The target is a DEK-C domain-containing protein from Sapindales, or possibly one domain of it: MEVEIDKKTKREIKKTVKKILKGCSLNTMTEKSVREKASAELDLDIDLNDASYKAIVSECVEEFLVKAKAESEEKRAQLQRPTTT

The starting binder is a nanobody: EVQLVESGGGLVQAGGSLRLSCAASGFPSDRILSYWYRQAPGKEREWVAAIDRESFAVYADSVKGRFTISRDNSKNTVYLQMNSLKPEDTAVYYCNVLEIRNIFDLLEYWGQGTQVTVSS

A model of the two together, with the target as the first chain:
Amino acid sequence: MEVEIDKKTKREIKKTVKKILKGCSLNTMTEKSVREKASAELDLDIDLNDASYKAIVSECVEEFLVKAKAESEEKRAQLQRPTTT
Amino acid sequence: EVQLVESGGGLVQAGGSLRLSCAASGFPSDRILSYWYRQAPGKEREWVAAIDRESFAVYADSVKGRFTISRDNSKNTVYLQMNSLKPEDTAVYYCNVLEIRNIFDLLEYWGQGTQVTVSS
Repeated sequence: MEVEIDKKTKREIKKTVKKILKGCSLNTMTEKSVREKASAELDLDIDLNDASYKAIVSECVEEFLVKAKAESEEKRAQLQRPTTT
Repeated sequence: EVQLVESGGGLVQAGGSLRLSCAASGFPSDRILSYWYRQAPGKEREWVAAIDRESFAVYADSVKGRFTISRDNSKNTVYLQMNSLKPEDTAVYYCNVLEIRNIFDLLEYWGQGTQVTVSS
């Protein structure tokens, strides 16, 4: 039987994962470590390797990476804007 | 081997529309982030839009409301619908893909580019 993660729990997982990723300054974090920290913070009763849980966390990581690169690119573009002075 | 092939560029008048395609093949996994970049003559490469595999999309401020990035998982293809085109959109547009091996272990791929020219 597949574990069903309800919308409220999914939202809390996403919120917690974003917090974890924003707070990390080291390049040693893995997705497994993110799942471990989020599970501990939320006291989840879900297998760390549960497919639904992994998918939620993976989606959050992908979204975080897309946003982080977008923010970096916008900063780079602003520094290179010599027109409009 | 991984291949990214852009298509759909061309010459269009200001106010017109074009749809670019990026066909991807040979990727070892489905954990990819897809991007469009552009480079106008004499300028540095500029990020345009990005999309993840769940279709979460982000855009540069200069194209918001005019461009839409989308994907078709069945064709392993990413699209950029460009509306209300302006002469300043003239550039070579590049497909860029990051393969996620870990949060901070990304492998980068680039297409060869497709020319978009917007005449006034």

The site is mostly helical. On the target, Leu65 and Val66 form a hydrophobic patch between Lys69 and an acidic cluster of Glu31, Glu59, Glu62 and Glu63, while Met29 and Thr30 lie in a nearby loop. Residues are numbered sequentially along each chain, without an antibody scheme, and every mutation is in the binder. All structures and effects come from comparing computer predictions of the interface, and none is measured.

Trial 1 changes Phe56 to Thr in CDR2, where the ring rests on target Glu63, Val66 and Lys67. Predicted binding is stronger, and the variant becomes the running best. Thr56 only grazes Lys67, while binder Asp52 loses its close approach to target Glu62 and binder Arg31 gains a hydrogen bond to the backbone of target Ser58. The smaller residue may let its neighbours settle more favorably.

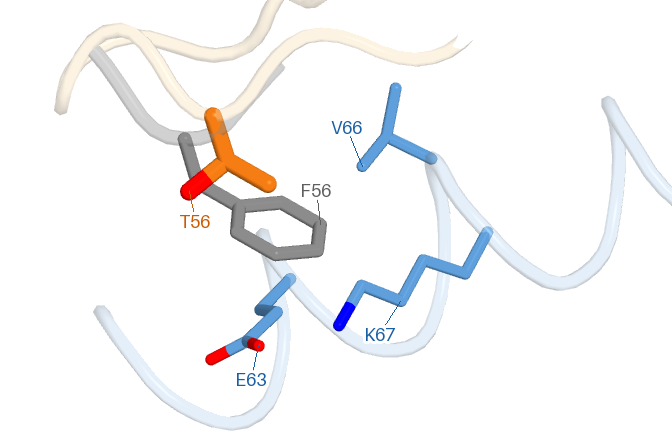
Phe56 to Thr beside target Glu63, Val66 and Lys67, with the old side chain gray, the new one orange and target residues blue. Dashes in these pictures mark polar contacts in a single prediction; the text goes by what most predictions agree on, which may be fewer bonds.

Trial 2 combines Ala57 to Thr in CDR2 with Asn102 to Asp in CDR3. Ala57 has no stable contact, whereas Asn102 touches target Thr30 and hydrogen bonds to the backbone of target Glu31. By the model, this variant is more likely to bind, and both mutations are kept. Thr57 remains unengaged, and Asp102 preserves the old contacts while bringing a like charge near Glu31. These contacts do not explain the gain, and neither mutation can be credited alone.

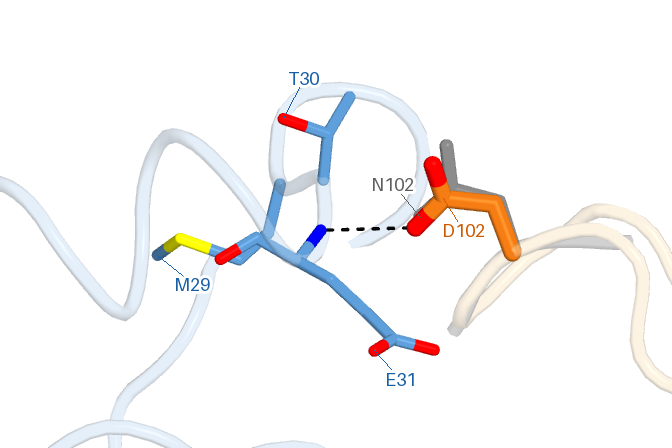
Asn102 to Asp beside target Met29, Thr30 and Glu31.

Trial 3 changes Arg31 to Leu in CDR1. The arginine forms salt bridges with target Glu31 and Glu62, besides its bond to Ser58. Predicted binding is far weaker, and the mutation is discarded. The binder can no longer be placed with confidence, probably because leucine supplies neither the charge nor the hydrogen bond donors that suit this acidic surface.

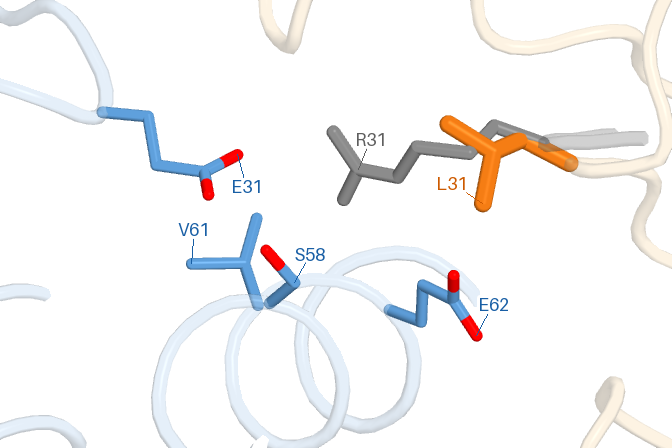
Arg31 to Leu beside target Glu31, Ser58, Val61 and Glu62.

Trial 4 pairs Leu33 to Glu in CDR1 with Phe104 to Tyr in CDR3. Leu33 lies against target Glu62, Leu65 and Val66, and Phe104 against target Cys24, Leu26, Asn27 and Met29. The model finds the pair much less likely to bind than the running best and gives no reliable pose. A carboxylate on the hydrophobic patch, next to Glu62, is a plausible cause, although the tyrosine may contribute.

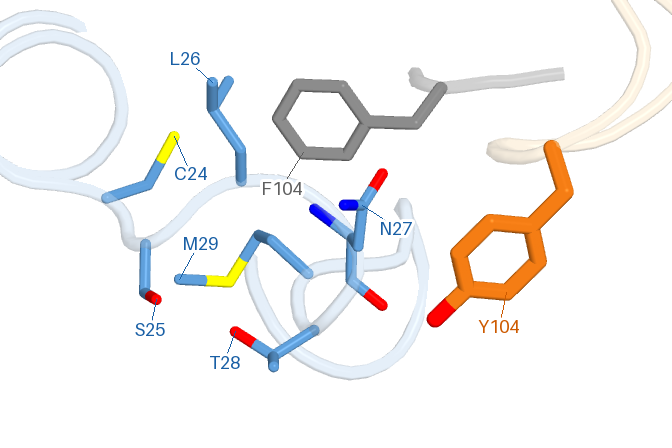
Phe104 to Tyr, laid onto the earlier pose, beside target residues Cys24 through Met29.

Trial 5 changes Arg31 to Ile, at the position that bridges target Glu31 and Glu62. Predicted binding becomes far weaker, with no dependable placement. A branched hydrophobic side chain fares as leucine does, which points to the loss of arginine's polar interactions.

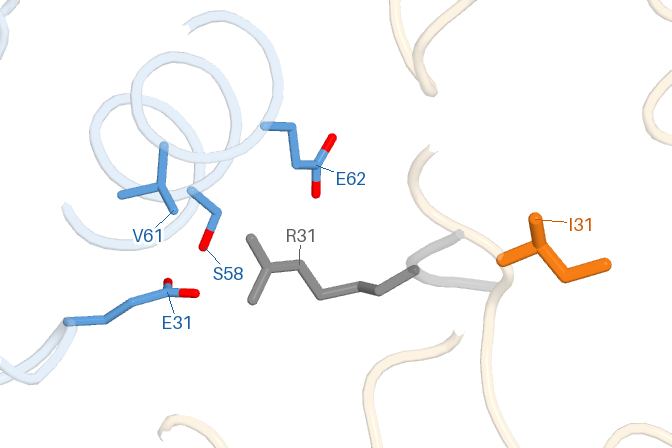
Arg31 to Ile, laid onto the earlier pose, beside target Glu31, Ser58, Val61 and Glu62.

Trial 6 changes Phe104 to Asn, replacing the ring that meets target Cys24, Leu26, Asn27 and Met29. The result is more likely to bind, by the model, and becomes the running best. Asn104 still touches Asn27 and Met29, and its backbone now hydrogen bonds to that of Met29, while binder Ile103 picks up Leu26. Removing the ring may allow the two backbones to pair.

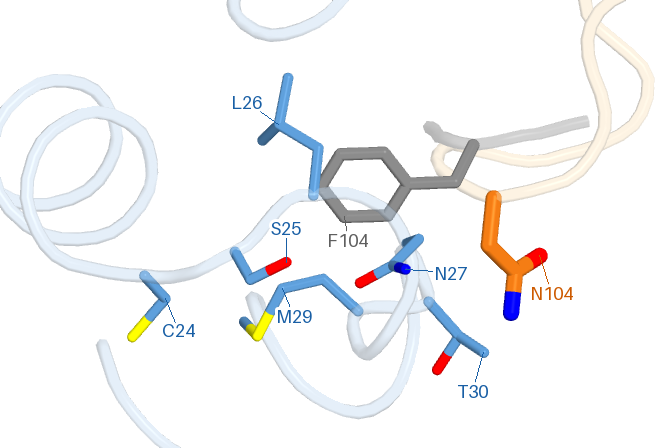
Phe104 to Asn beside target Cys24, Leu26, Asn27 and Met29.

Trial 7 changes Asp52 to Ser in CDR2, where the aspartate only brushes target Glu62, Glu63 and Val66. Predicted binding is essentially unchanged, so Asp52 stays. Ser52 rests on Val66, and both it and binder Thr56 hydrogen bond to Glu63. These bonds may do little more than replace bonds to water.

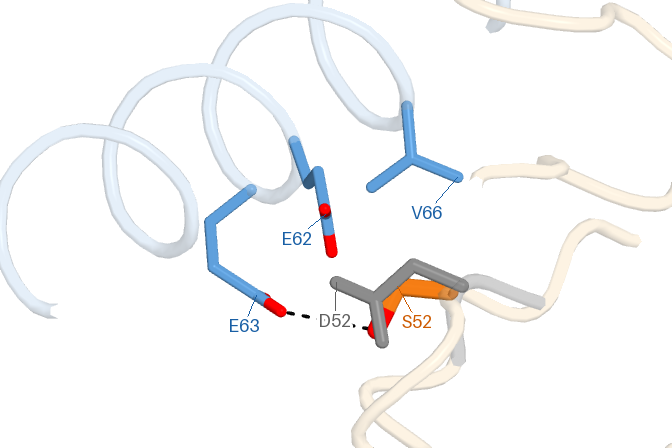
Asp52 to Ser beside target Glu62, Glu63 and Val66.

Trial 8 changes Leu33 to Asn, opposite target Glu62, Leu65 and Val66. The model rates the variant far less likely to bind and finds no convincing arrangement for it. Asparagine is close to leucine in size, so its polarity is the likely problem on this patch.

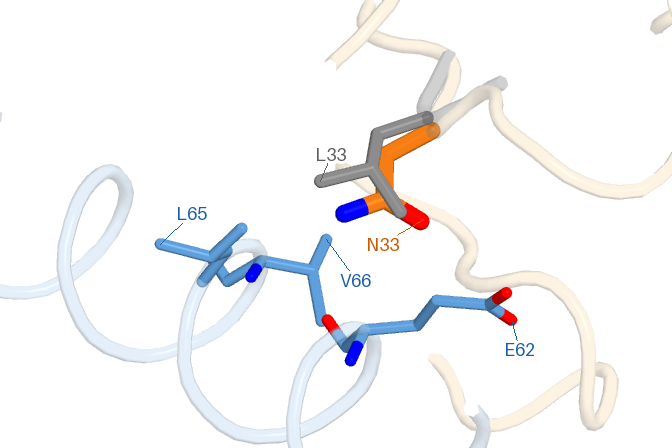
Leu33 to Asn, laid onto the earlier pose, beside target Glu62, Leu65 and Val66.

Trial 9 changes Leu33 to Pro against the same three target residues. Predicted binding is much weaker. Proline touches target Glu62 and Val66 but misses Leu65, and binder Arg31 loses its links to target Glu31 and Ser58. Nonpolar character alone seems insufficient, since proline has less reach and may distort the CDR1 backbone.

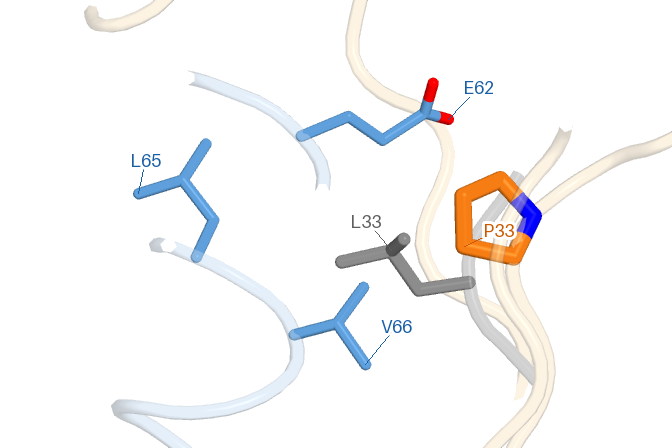
Leu33 to Pro beside target Glu62, Leu65 and Val66.

Trial 10 changes Glu54 to Gly in CDR2, where the glutamate lies against the like charge of target Glu59. By the model, binding is about as likely as before, and the running best stands. Gly54 has no lasting contact, so either the repulsion is minor or its relief is offset by lost packing.

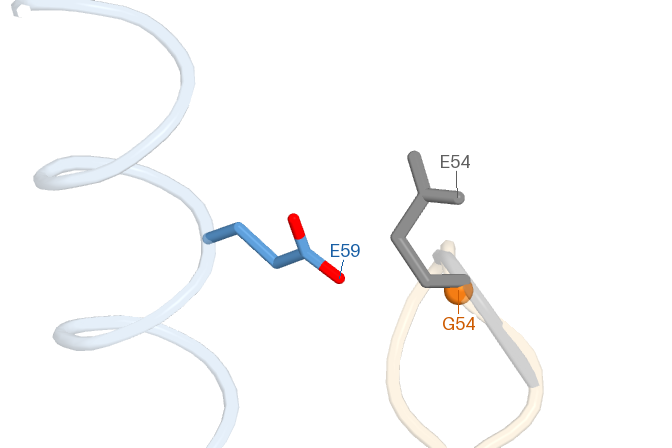
Glu54 to Gly beside target Glu59.

Trial 11 changes Pro28 to Thr, at a CDR1 position with no consistent target contact. Predicted binding holds level, and the mutation is not kept. Threonine is equally unengaged, which probably explains the indifference.

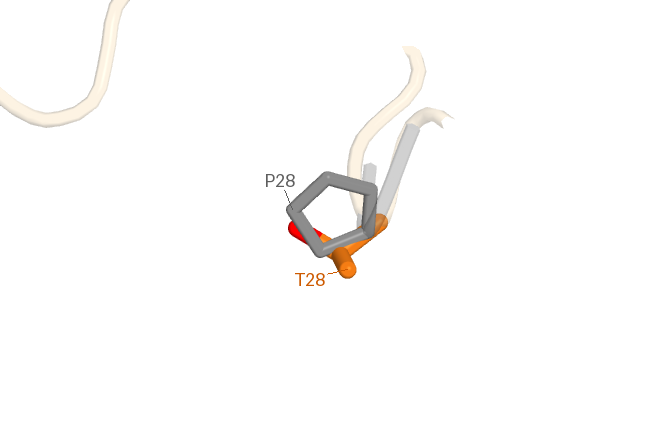
Pro28 to Thr, with no target residue close enough to draw.

Trial 12 joins Pro28 to Thr with Glu54 to Gly; of the old residues, only Glu54 touches the target, at Glu59. There is no appreciable change in predicted binding. Neither new residue engages the target, and the pair reveals no benefit hidden in the single mutations.

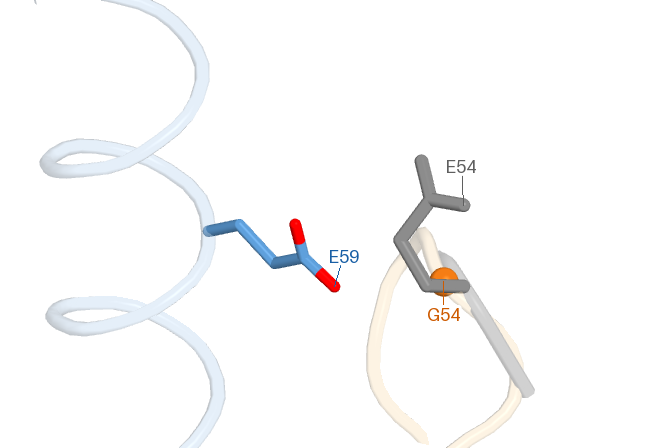
Glu54 to Gly in the double mutant, beside target Glu59.

Trial 13 changes Thr56 to Ile, where threonine skims target Glu63 and Lys67. The variant is about equally likely to bind, by the model, so Thr56 remains. Isoleucine packs against Glu63, but a hydrocarbon presumably gains little from this charged neighbour.

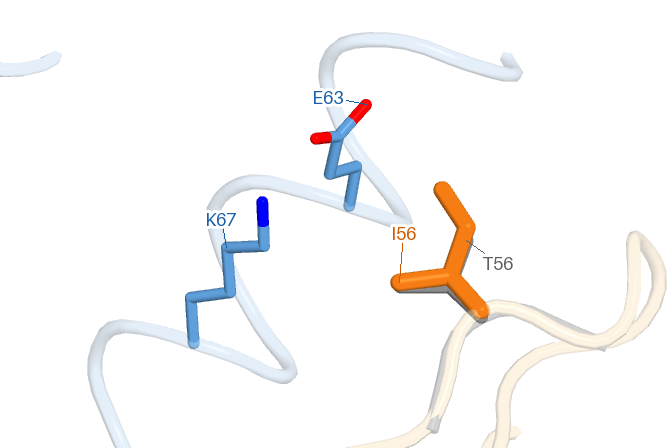
Thr56 to Ile beside target Glu63 and Lys67.

Trial 14 combines Leu33 to Asn with Leu98 to Asp in CDR3. Leu33 covers target Glu62, Leu65 and Val66, while Leu98 has no regular partner on the target. Predicted binding is far weaker. Asp98 forms a salt bridge with target Lys69, but Asn33 retains only Val66, and binder Arg31 and Tyr35 lose contacts. Since Asn33 is damaging alone, the new bridge apparently cannot compensate for it.

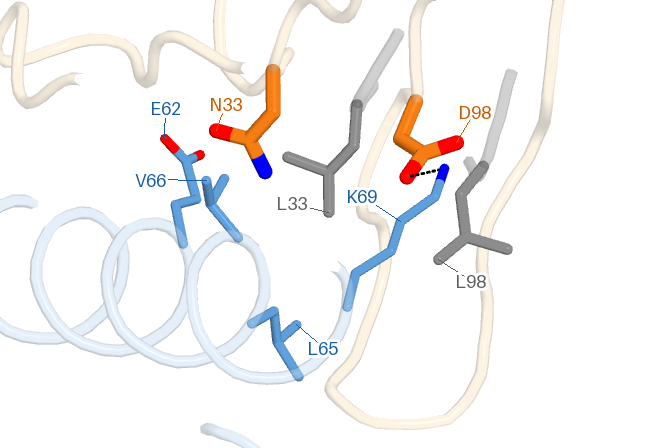
Leu33 to Asn and Leu98 to Asp beside target Glu62, Leu65, Val66 and Lys69.

Trial 15 changes both Asp52 to Ser and Glu54 to Ser. The first lightly touches target Glu62, Glu63 and Val66, and the second meets target Glu59. Predicted binding stays much the same, and neither is adopted. Ser52 contacts Val66, while Ser54 touches Glu59 and hydrogen bonds to Glu63. The two negative charges in CDR2 thus appear to cost little.

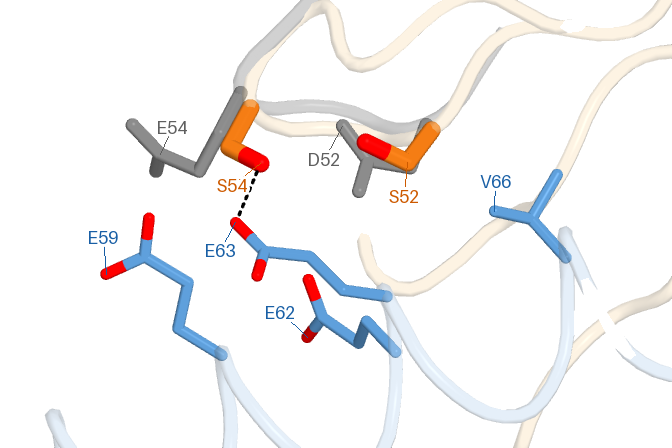
Asp52 to Ser and Glu54 to Ser beside target Glu59, Glu62, Glu63 and Val66.

Trial 16 changes Arg31 to Lys, where arginine engages target Glu31, Ser58 and Glu62. The model finds binding about as likely, and Arg31 is retained. Lysine bridges to Glu31 and hydrogen bonds to Ser58, though it loses Glu62. Set against leucine and isoleucine, this suggests that a positive, hydrogen-bonding side chain matters more than arginine's exact shape.

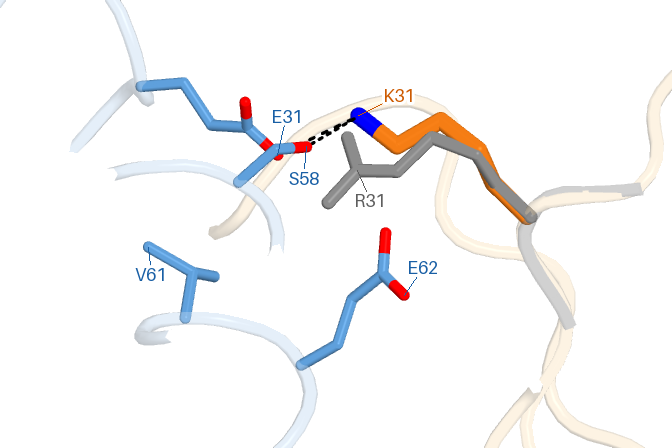
Arg31 to Lys beside target Glu31, Ser58, Val61 and Glu62.

Trial 17 pairs Arg31 to Lys with Leu33 to Phe, altering both the link to target Glu31 and Glu62 and the cover over target Leu65 and Val66. Predicted binding is much weaker, and no trustworthy pose emerges. Because lysine alone is tolerated, the phenylalanine is the likely cause, perhaps because its ring is too bulky.

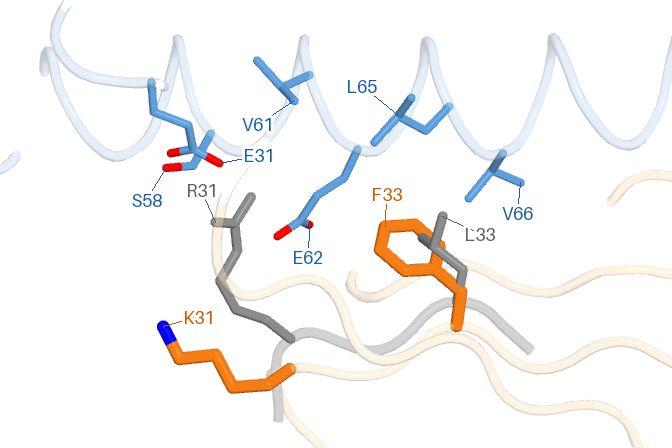
Arg31 to Lys and Leu33 to Phe beside target Glu31, Ser58, Glu62, Leu65 and Val66.

Trial 18 changes Tyr35 to Glu in CDR1, where the ring lies on target Val66 and Lys69. By the model, the variant is far less likely to bind, and its placement is uncertain. Although glutamate could in principle pair with Lys69, it probably cannot replace aromatic packing on valine and the lysine's hydrocarbon stem.

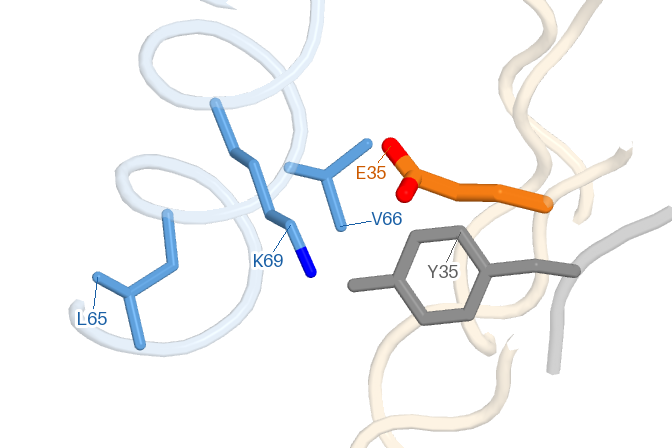
Tyr35 to Glu, laid onto the earlier pose, beside target Leu65, Val66 and Lys69.

Trial 19 combines Ile100 to Phe and Asp102 to Arg in CDR3. Ile100 touches target Glu62 and Leu65, and Asp102 holds target Thr30 and the Glu31 backbone. Predicted binding is far weaker. Phe100 extends to target Glu31 and Val61, but Arg102 finds no steady partner, and binder Asn104 loses its hold on target Met29. The added bulk may displace the loop, though the two mutations cannot be separated.

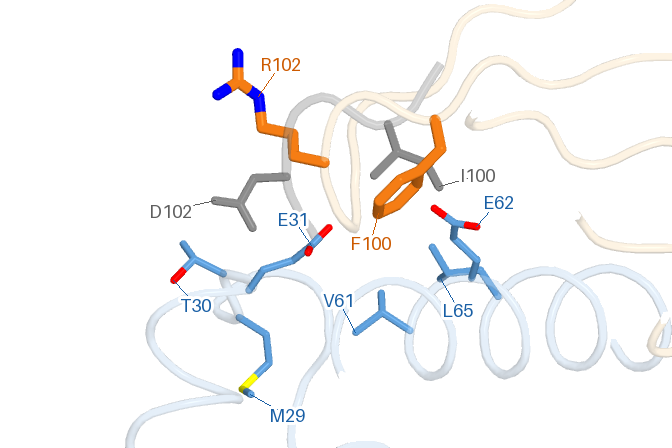
Ile100 to Phe and Asp102 to Arg beside target Met29, Thr30, Glu31, Val61, Glu62 and Leu65.

The overall best is the design from trial 6, carrying Phe56 to Thr, Ala57 to Thr, Asn102 to Asp and Phe104 to Asn. Its predicted binding is far stronger than that of the start, and its modelled interface is moderately confident.

Its sequence is: EVQLVESGGGLVQAGGSLRLSCAASGFPSDRILSYWYRQAPGKEREWVAAIDRESTTVYADSVKGRFTISRDNSKNTVYLQMNSLKPEDTAVYYCNVLEIRDINDLLEYWGQGTQVTVSS

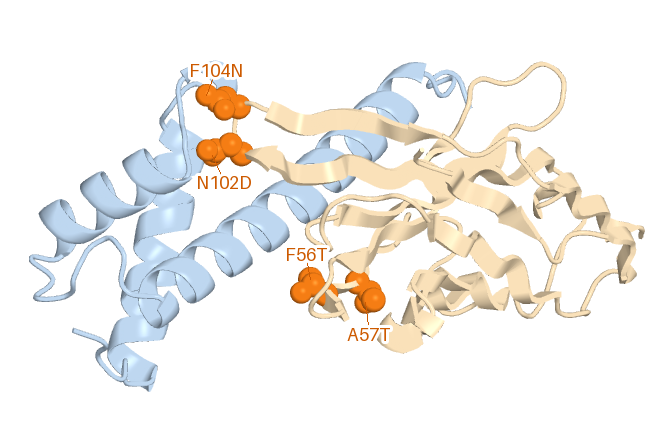
The final complex, with the target pale blue, the binder pale orange and side chains that differ from the start as orange spheres.

Against this target, the predictions favor a binder with arginine or lysine at position 31 facing the acidic cluster, leucine at 33 on the hydrophobic patch, and tyrosine at 35 beside it. In CDR3, they favor keeping Ile100 and Ile103 for packing, with compact polar residues at 102 and 104 that allow hydrogen bonds to the target backbone. Binder Tyr37, Glu44, Trp47, Arg53, Asn96 and Glu108 add modelled contacts but remain untested. Position 56 does better with threonine or isoleucine than with phenylalanine, while the mutations tried at 28, 52 and 54 matter little. The changes to avoid are hydrophobic residues at 31, polar residues, proline and probably aromatic rings at 33, an acid at 35, and enlarging 100 and 102 together.